Designing a minibinder against a lophotrochozoan AAA+ ATPase domain

This site asks a binder to grip a surface made largely of loops and strands. Its glycines and prolines offer exposed backbone and small nonpolar patches, while its arginines and lysines are charged, flexible and comfortable in water. A binder has to fit the former closely and repay the latter for the water they give up.

The target is an AAA+ ATPase domain-containing protein from Lophotrochozoa, possibly just one domain of it: MTARHIILTGPPGVGKSTLIQKACDAIKSKGISVQGFYTEEIRSGGRRTGFDVVTLDGKRGPLARVSEGGDGLPSSKKRDYKVGQYSVQLQSFEQIALPTLHLKDEKCVIVIDEIGKMELFSQTFIQCVRSILDNDTTTVLATIPICKGKPIPFVEEIRHRQDSQVFTISQSNRNSILGDILQAVQASVK

The starting design is a helical minibinder of 64 residues: SYKPLIEKYRNMTDEEFIDWLYEQAEDNDVVYDEYMDVVDEHGVKDDEELLEVMKQLLEEAENQ

All structures and binding changes here are predictions from a computational model, not experimental observations. Each trial is made on the best design so far and compared with it, and mutations are always in the binder.

1. D19→T replaces an acidic side chain in helix 2 with a small, neutral one. The starting design has no reliably modelled position on the target, so D19 has no contacts to assign. Predicted binding is about the same, and the mutation is not kept. The variant cannot be placed reliably either, which leaves no structure to interpret.

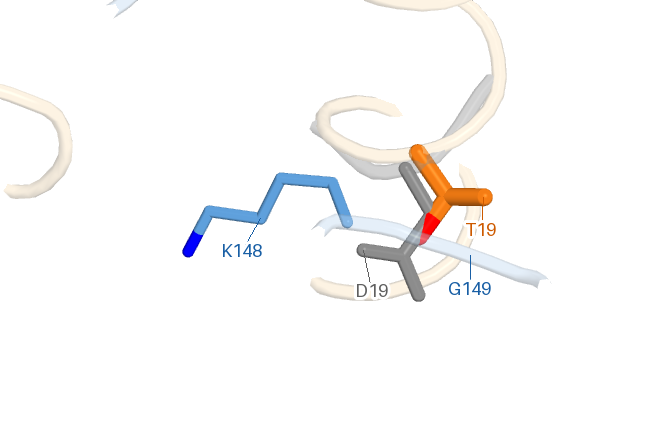
D19→T near target K148 and G149, with the old side chain gray, the new one orange and the target's residues blue. Throughout, dashed lines are the polar contacts of just the one model drawn; the text counts only contacts that most of the models share.

2. K45→L puts a hydrophobic residue in place of a loop lysine whose partners are likewise unknown. The calculation has no real preference, so the starting design stays. L45 is modelled against target S172, but that contact brings no evident advantage.

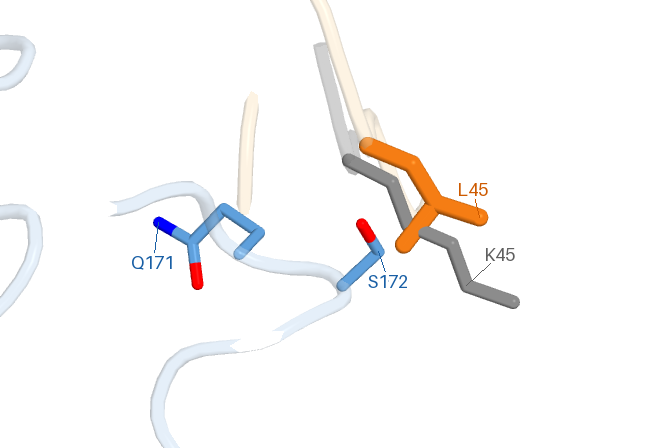
K45→L beside target Q171 and S172.

3. Y35→N trades an aromatic ring in helix 3, with no assignable contacts, for a short amide. The variant is predicted to bind worse and is dropped. Its placement is also uncertain, so it is only a guess that the ring supplies useful packing surface.

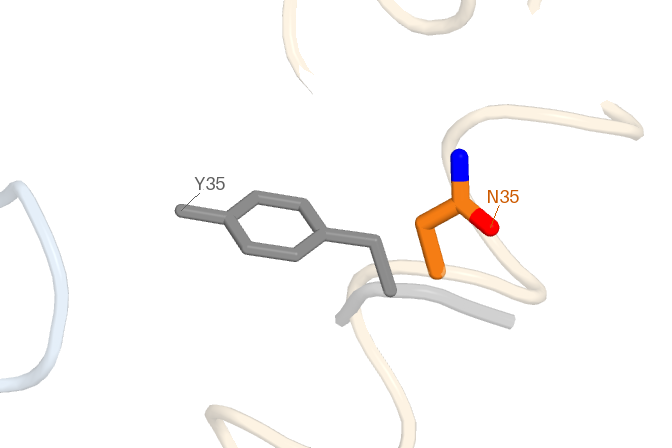
Y35→N, with the old binder laid onto the new pose and no target residue close enough to draw.

4. N28→E and K45→Y change two loop residues, neither with known partners, adding an acid and swapping a base for an aromatic ring. The pair underperforms in silico and is set aside. Without a trustworthy complex, and with both mutations made together, the loss cannot be pinned on either.

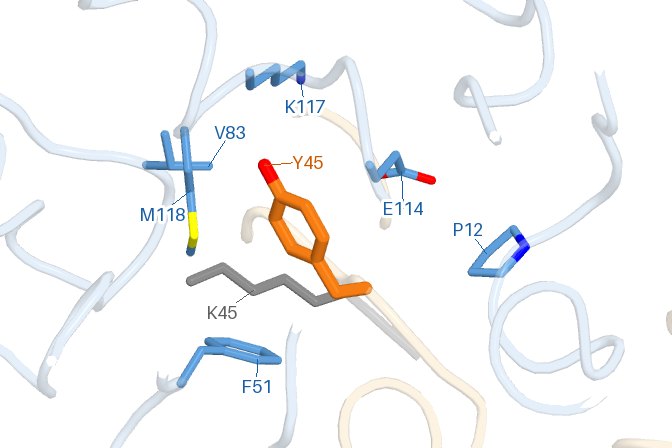
K45→Y with target P12, F51, V83, E114, K117 and M118, the old binder laid onto the new pose.

5. D29→E lengthens an acidic side chain at the start of helix 3, where the aspartate's contacts are undefined. Predicted binding hardly moves, and the starting design remains the best so far. E29 lies against target R47 and R48 and hydrogen bonds to the R48 backbone, a reminder that plausible contacts need not add up to a gain.

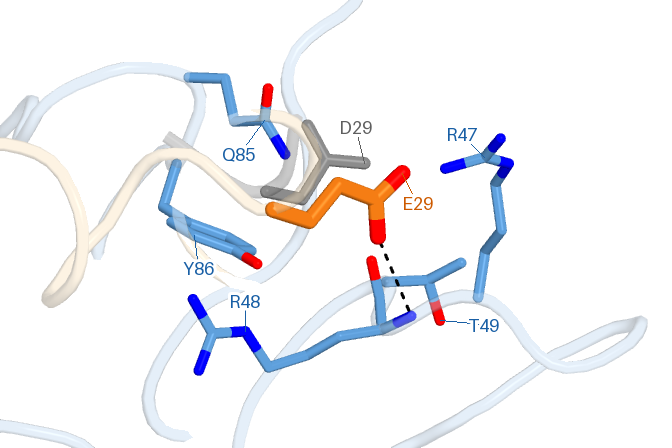
D29→E among target R47, R48, T49, Q85 and Y86.

6. D29→P replaces that same aspartate with a rigid, uncharged ring. The result is a large predicted gain, and this becomes the best design so far. P29 nestles against target R47, R48, Q85 and Y86. Proline restricts the backbone and is well suited to the first turn of a helix. Since glutamate also reaches the arginines without helping, the likely advantage is rigidity together with a compact fit that extends to Q85 and Y86.

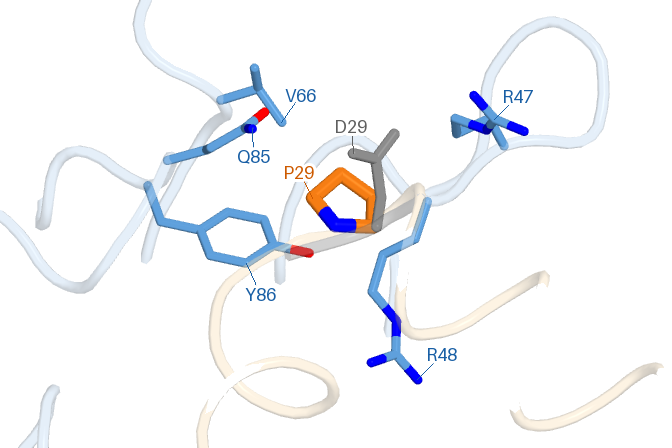
D29→P among target R47, R48, V66, Q85 and Y86.

7. Y35→L substitutes a branched aliphatic side chain for the tyrosine, which in the P29 design rests on target P12. The calculation strongly disfavors it, so Y35 stays. The binder no longer has a dependable docking position. Aromatic rings stack well on proline, and the losses with both asparagine and leucine suggest that this position needs such a flat face.

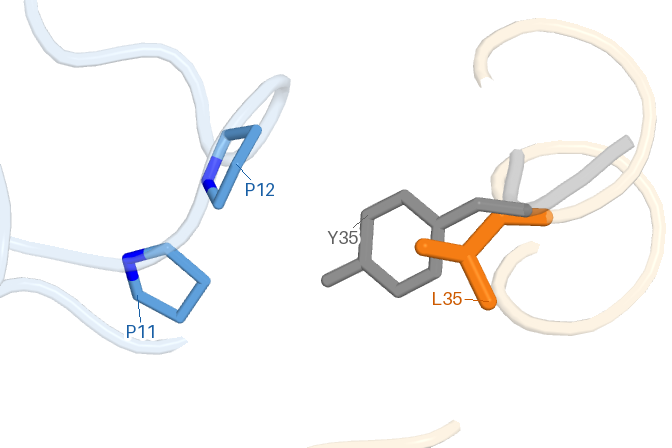
Y35→L near target P11 and P12, with the variant laid onto the earlier design's pose.

8. V39→T exchanges a methyl group for a hydroxyl on a helix 3 residue that just grazes target Q171. This is a predicted loss, and valine is retained. T39 makes no persistent contact with the target. The two side chains are nearly the same shape, so reduced nonpolar character is a reasonable explanation.

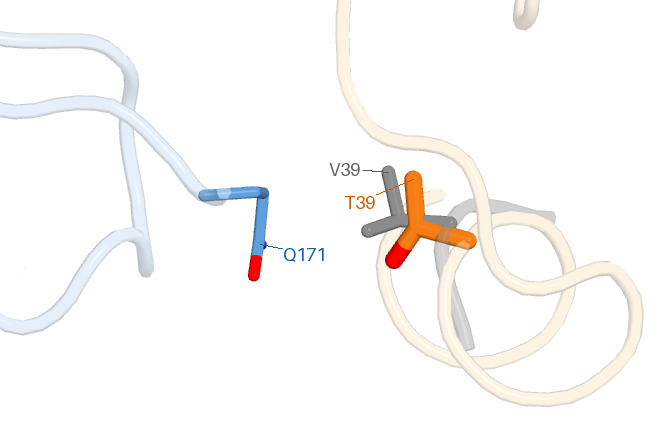
V39→T beside target Q171.

9. K45→R keeps the positive charge on a residue that lightly brushes target S170, Q171 and S172. The variant is predicted to bind far worse and is discarded. R45 brushes the same residues, so the contacts do not explain the loss.

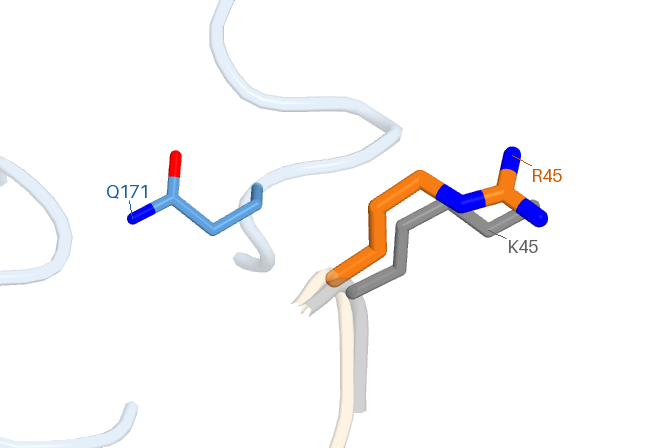
K45→R beside target Q171.

10. Y35→V and M36→H alter neighbors in helix 3 that sit against target P12 and G13, respectively. Together they underperform badly in silico, and neither is kept. The modelled placement again becomes unreliable. Losing the ring fits the other results at position 35, but the histidine's share cannot be separated out.

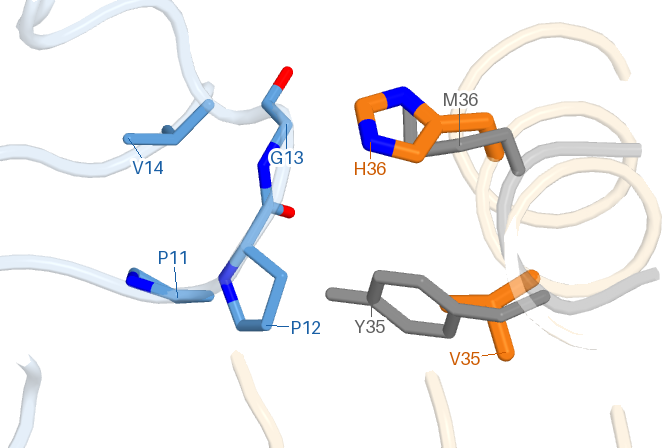
Y35→V and M36→H near target P11, P12, G13 and V14, with the variant laid onto the earlier design's pose.

11. D27→I makes the end of helix 2 more hydrophobic. The aspartate contacts target G84, forms a salt bridge with K117 and shares a backbone-to-backbone hydrogen bond with Q85. The calculation favors the mutation, and I27 joins P29 in the best design so far. Isoleucine keeps the backbone bond and the G84 contact and also reaches target V83. The added nonpolar packing apparently outweighs the lost salt bridge.

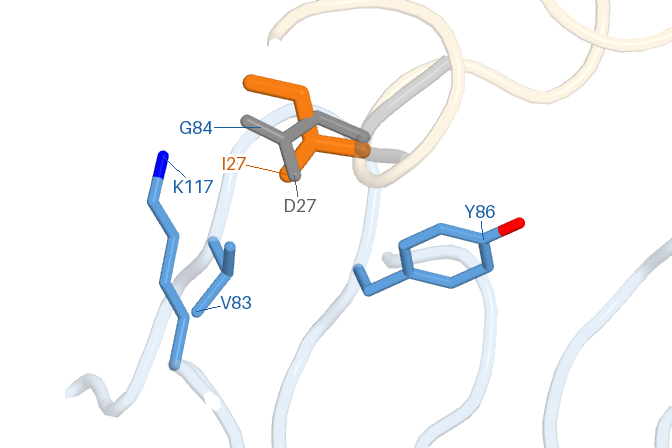
D27→I with target V83, G84, Y86 and K117.

12. D19→N removes the charge, while keeping the shape, of a residue lying against target G149. Predicted binding is essentially unchanged, so D19 stays. N19 makes the same contact, which suggests that charge matters little here.

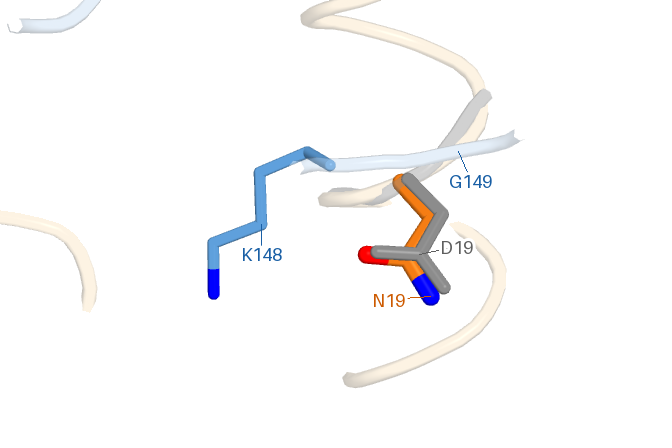
D19→N near target K148 and G149.

13. I27→E and D47→M are made together. I27 touches target V83 and G84 and bonds to the Q85 backbone, while D47, in helix 4, only skims target K148. The pair outperforms the best design so far in silico, and both mutations are carried forward. E27 retains isoleucine's contacts and restores the salt bridge to target K117, while M47 still only skims K148. Elsewhere, binder Y35 gains a hydrogen bond to the backbone of target P12, and binder Y32 loses its contact with that proline. Glutamate may be long enough to supply both packing and charge, but neither mutation can be credited alone.

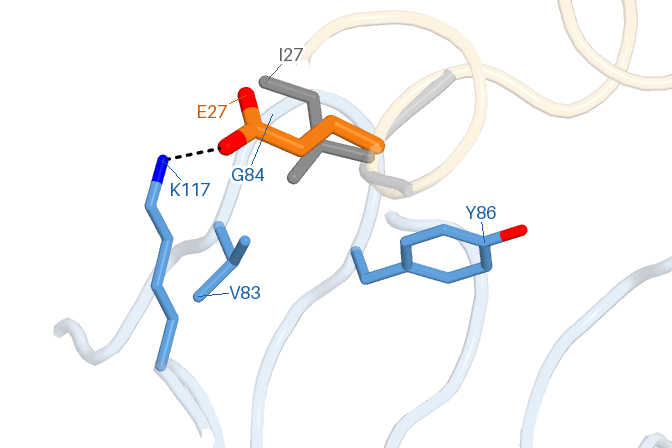
I27→E with target V83, G84, Y86 and K117.

14. K45→Y, this time by itself, replaces a lysine that now rests against target S172. A large predicted loss follows, and lysine stays. Y45 contacts target Q171 instead. That shift cannot be a general explanation for this position, since arginine was disfavored with its contacts unchanged and leucine made no difference in the starting design.

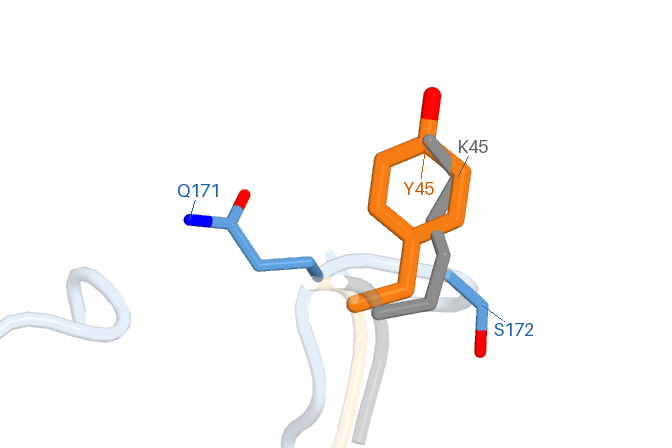
K45→Y beside target Q171 and S172.

15. E27→H puts an imidazole ring where glutamate contacts target V83 and G84, bonds to the Q85 backbone and pairs with K117. The variant is predicted to bind much worse, so E27 is retained. Histidine keeps the V83 contact and the backbone bond but loses both G84 and the salt bridge. Charge is unlikely to be the whole story, because isoleucine was favored over aspartate. A poorer fit against G84, which all the other variants touch, probably contributes.

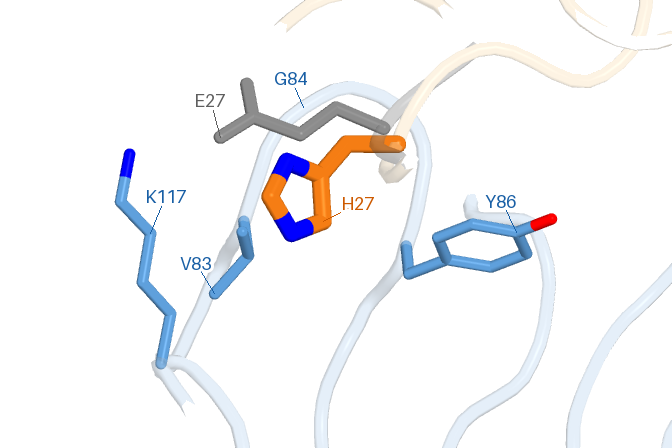
E27→H with target V83, G84, Y86 and K117.

16. D33→Y replaces a helix 3 carboxylate that forms salt bridges with target R43 and R47. It is heavily disfavored by the calculation and is not adopted. Y33 lies against target R43 and R48 and hydrogen bonds to the R48 backbone, but the salt bridges are gone and binder P29 loses contact with R47 and R48. The bulky ring seems to cost both charge pairing and its neighbor's fit.

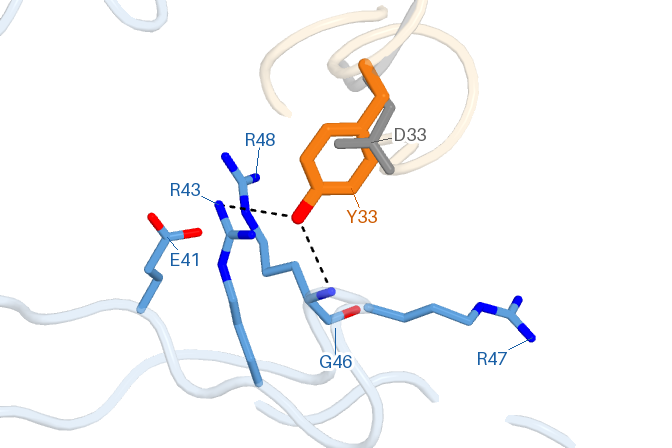
D33→Y among target E41, R43, G46, R47 and R48.

17. V30→I adds a carbon to a helix 3 residue in marginal contact with target R47. The two designs come out about level in silico, and valine stays. I30 is just as marginal, so the extra bulk probably finds nothing to fill.

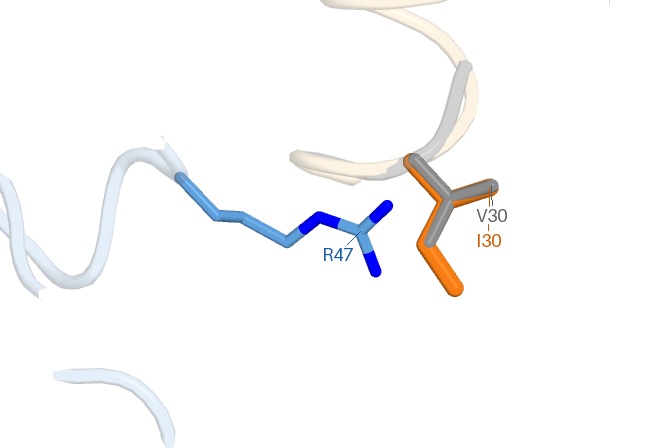
V30→I beside target R47.

18. M36→S shortens the side chain that covers target G13 and makes it polar. The variant is predicted to bind worse and is not kept. S36 has no lasting target contact, and binder D33 loses its salt bridge to target R43. Glycine has no side chain to meet a partner halfway, so methionine's reach is probably what counts.

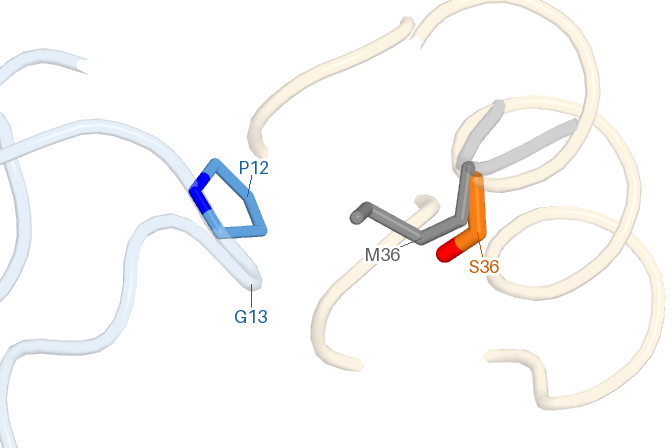
M36→S near target P12 and G13.

The best design overall comes from trial 13 and differs from the start by D27→E, D29→P and D47→M: SYKPLIEKYRNMTDEEFIDWLYEQAEENPVVYDEYMDVVDEHGVKDMEELLEVMKQLLEEAENQ

It is predicted to bind far better than the starting design, and its interface is modelled with confidence.

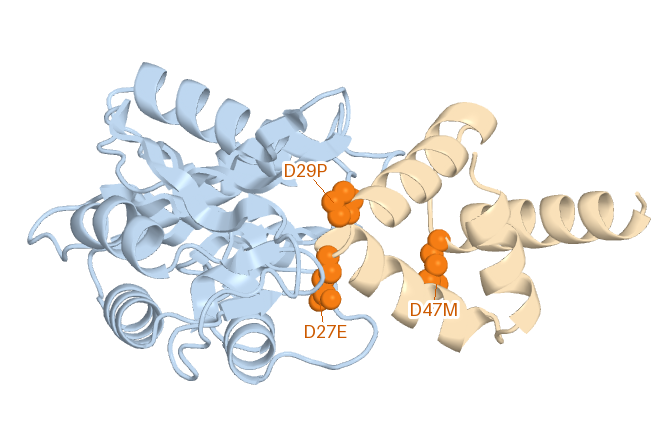
The whole final complex, with the target pale blue, the binder pale orange and the side chains that differ from the start as orange spheres.

The predictions favor a binder that engages this target mainly through helices 2 and 3. At their junction, they prefer proline at 29, fitted against target R47, R48, Q85 and Y86. Position 27 does best with a side chain that packs against both V83 and G84 on the target. Glutamate does this and also pairs with K117, although its advantage over isoleucine is entangled with the change to M47.

Along helix 3, the calculation favors an acid at 33 for target R43 and R47, tyrosine at 35 over P12, a long nonpolar side chain at 36 over G13, and valine at 39 near Q171. In helix 2, the model places binder Y22 against target P11, P12, I146 and K148 and pairs binder E23 with target K117, but no trial tests those positions. Positions 19 and 30 tolerate the modest changes tried.

The changes to avoid, by these predictions, are removing the ring at 35, putting small polar residues at 36 or 39, and introducing histidine at 27 or tyrosine at 33. Lysine is also strongly preferred to arginine or tyrosine at 45, even though its modelled contacts do not show why.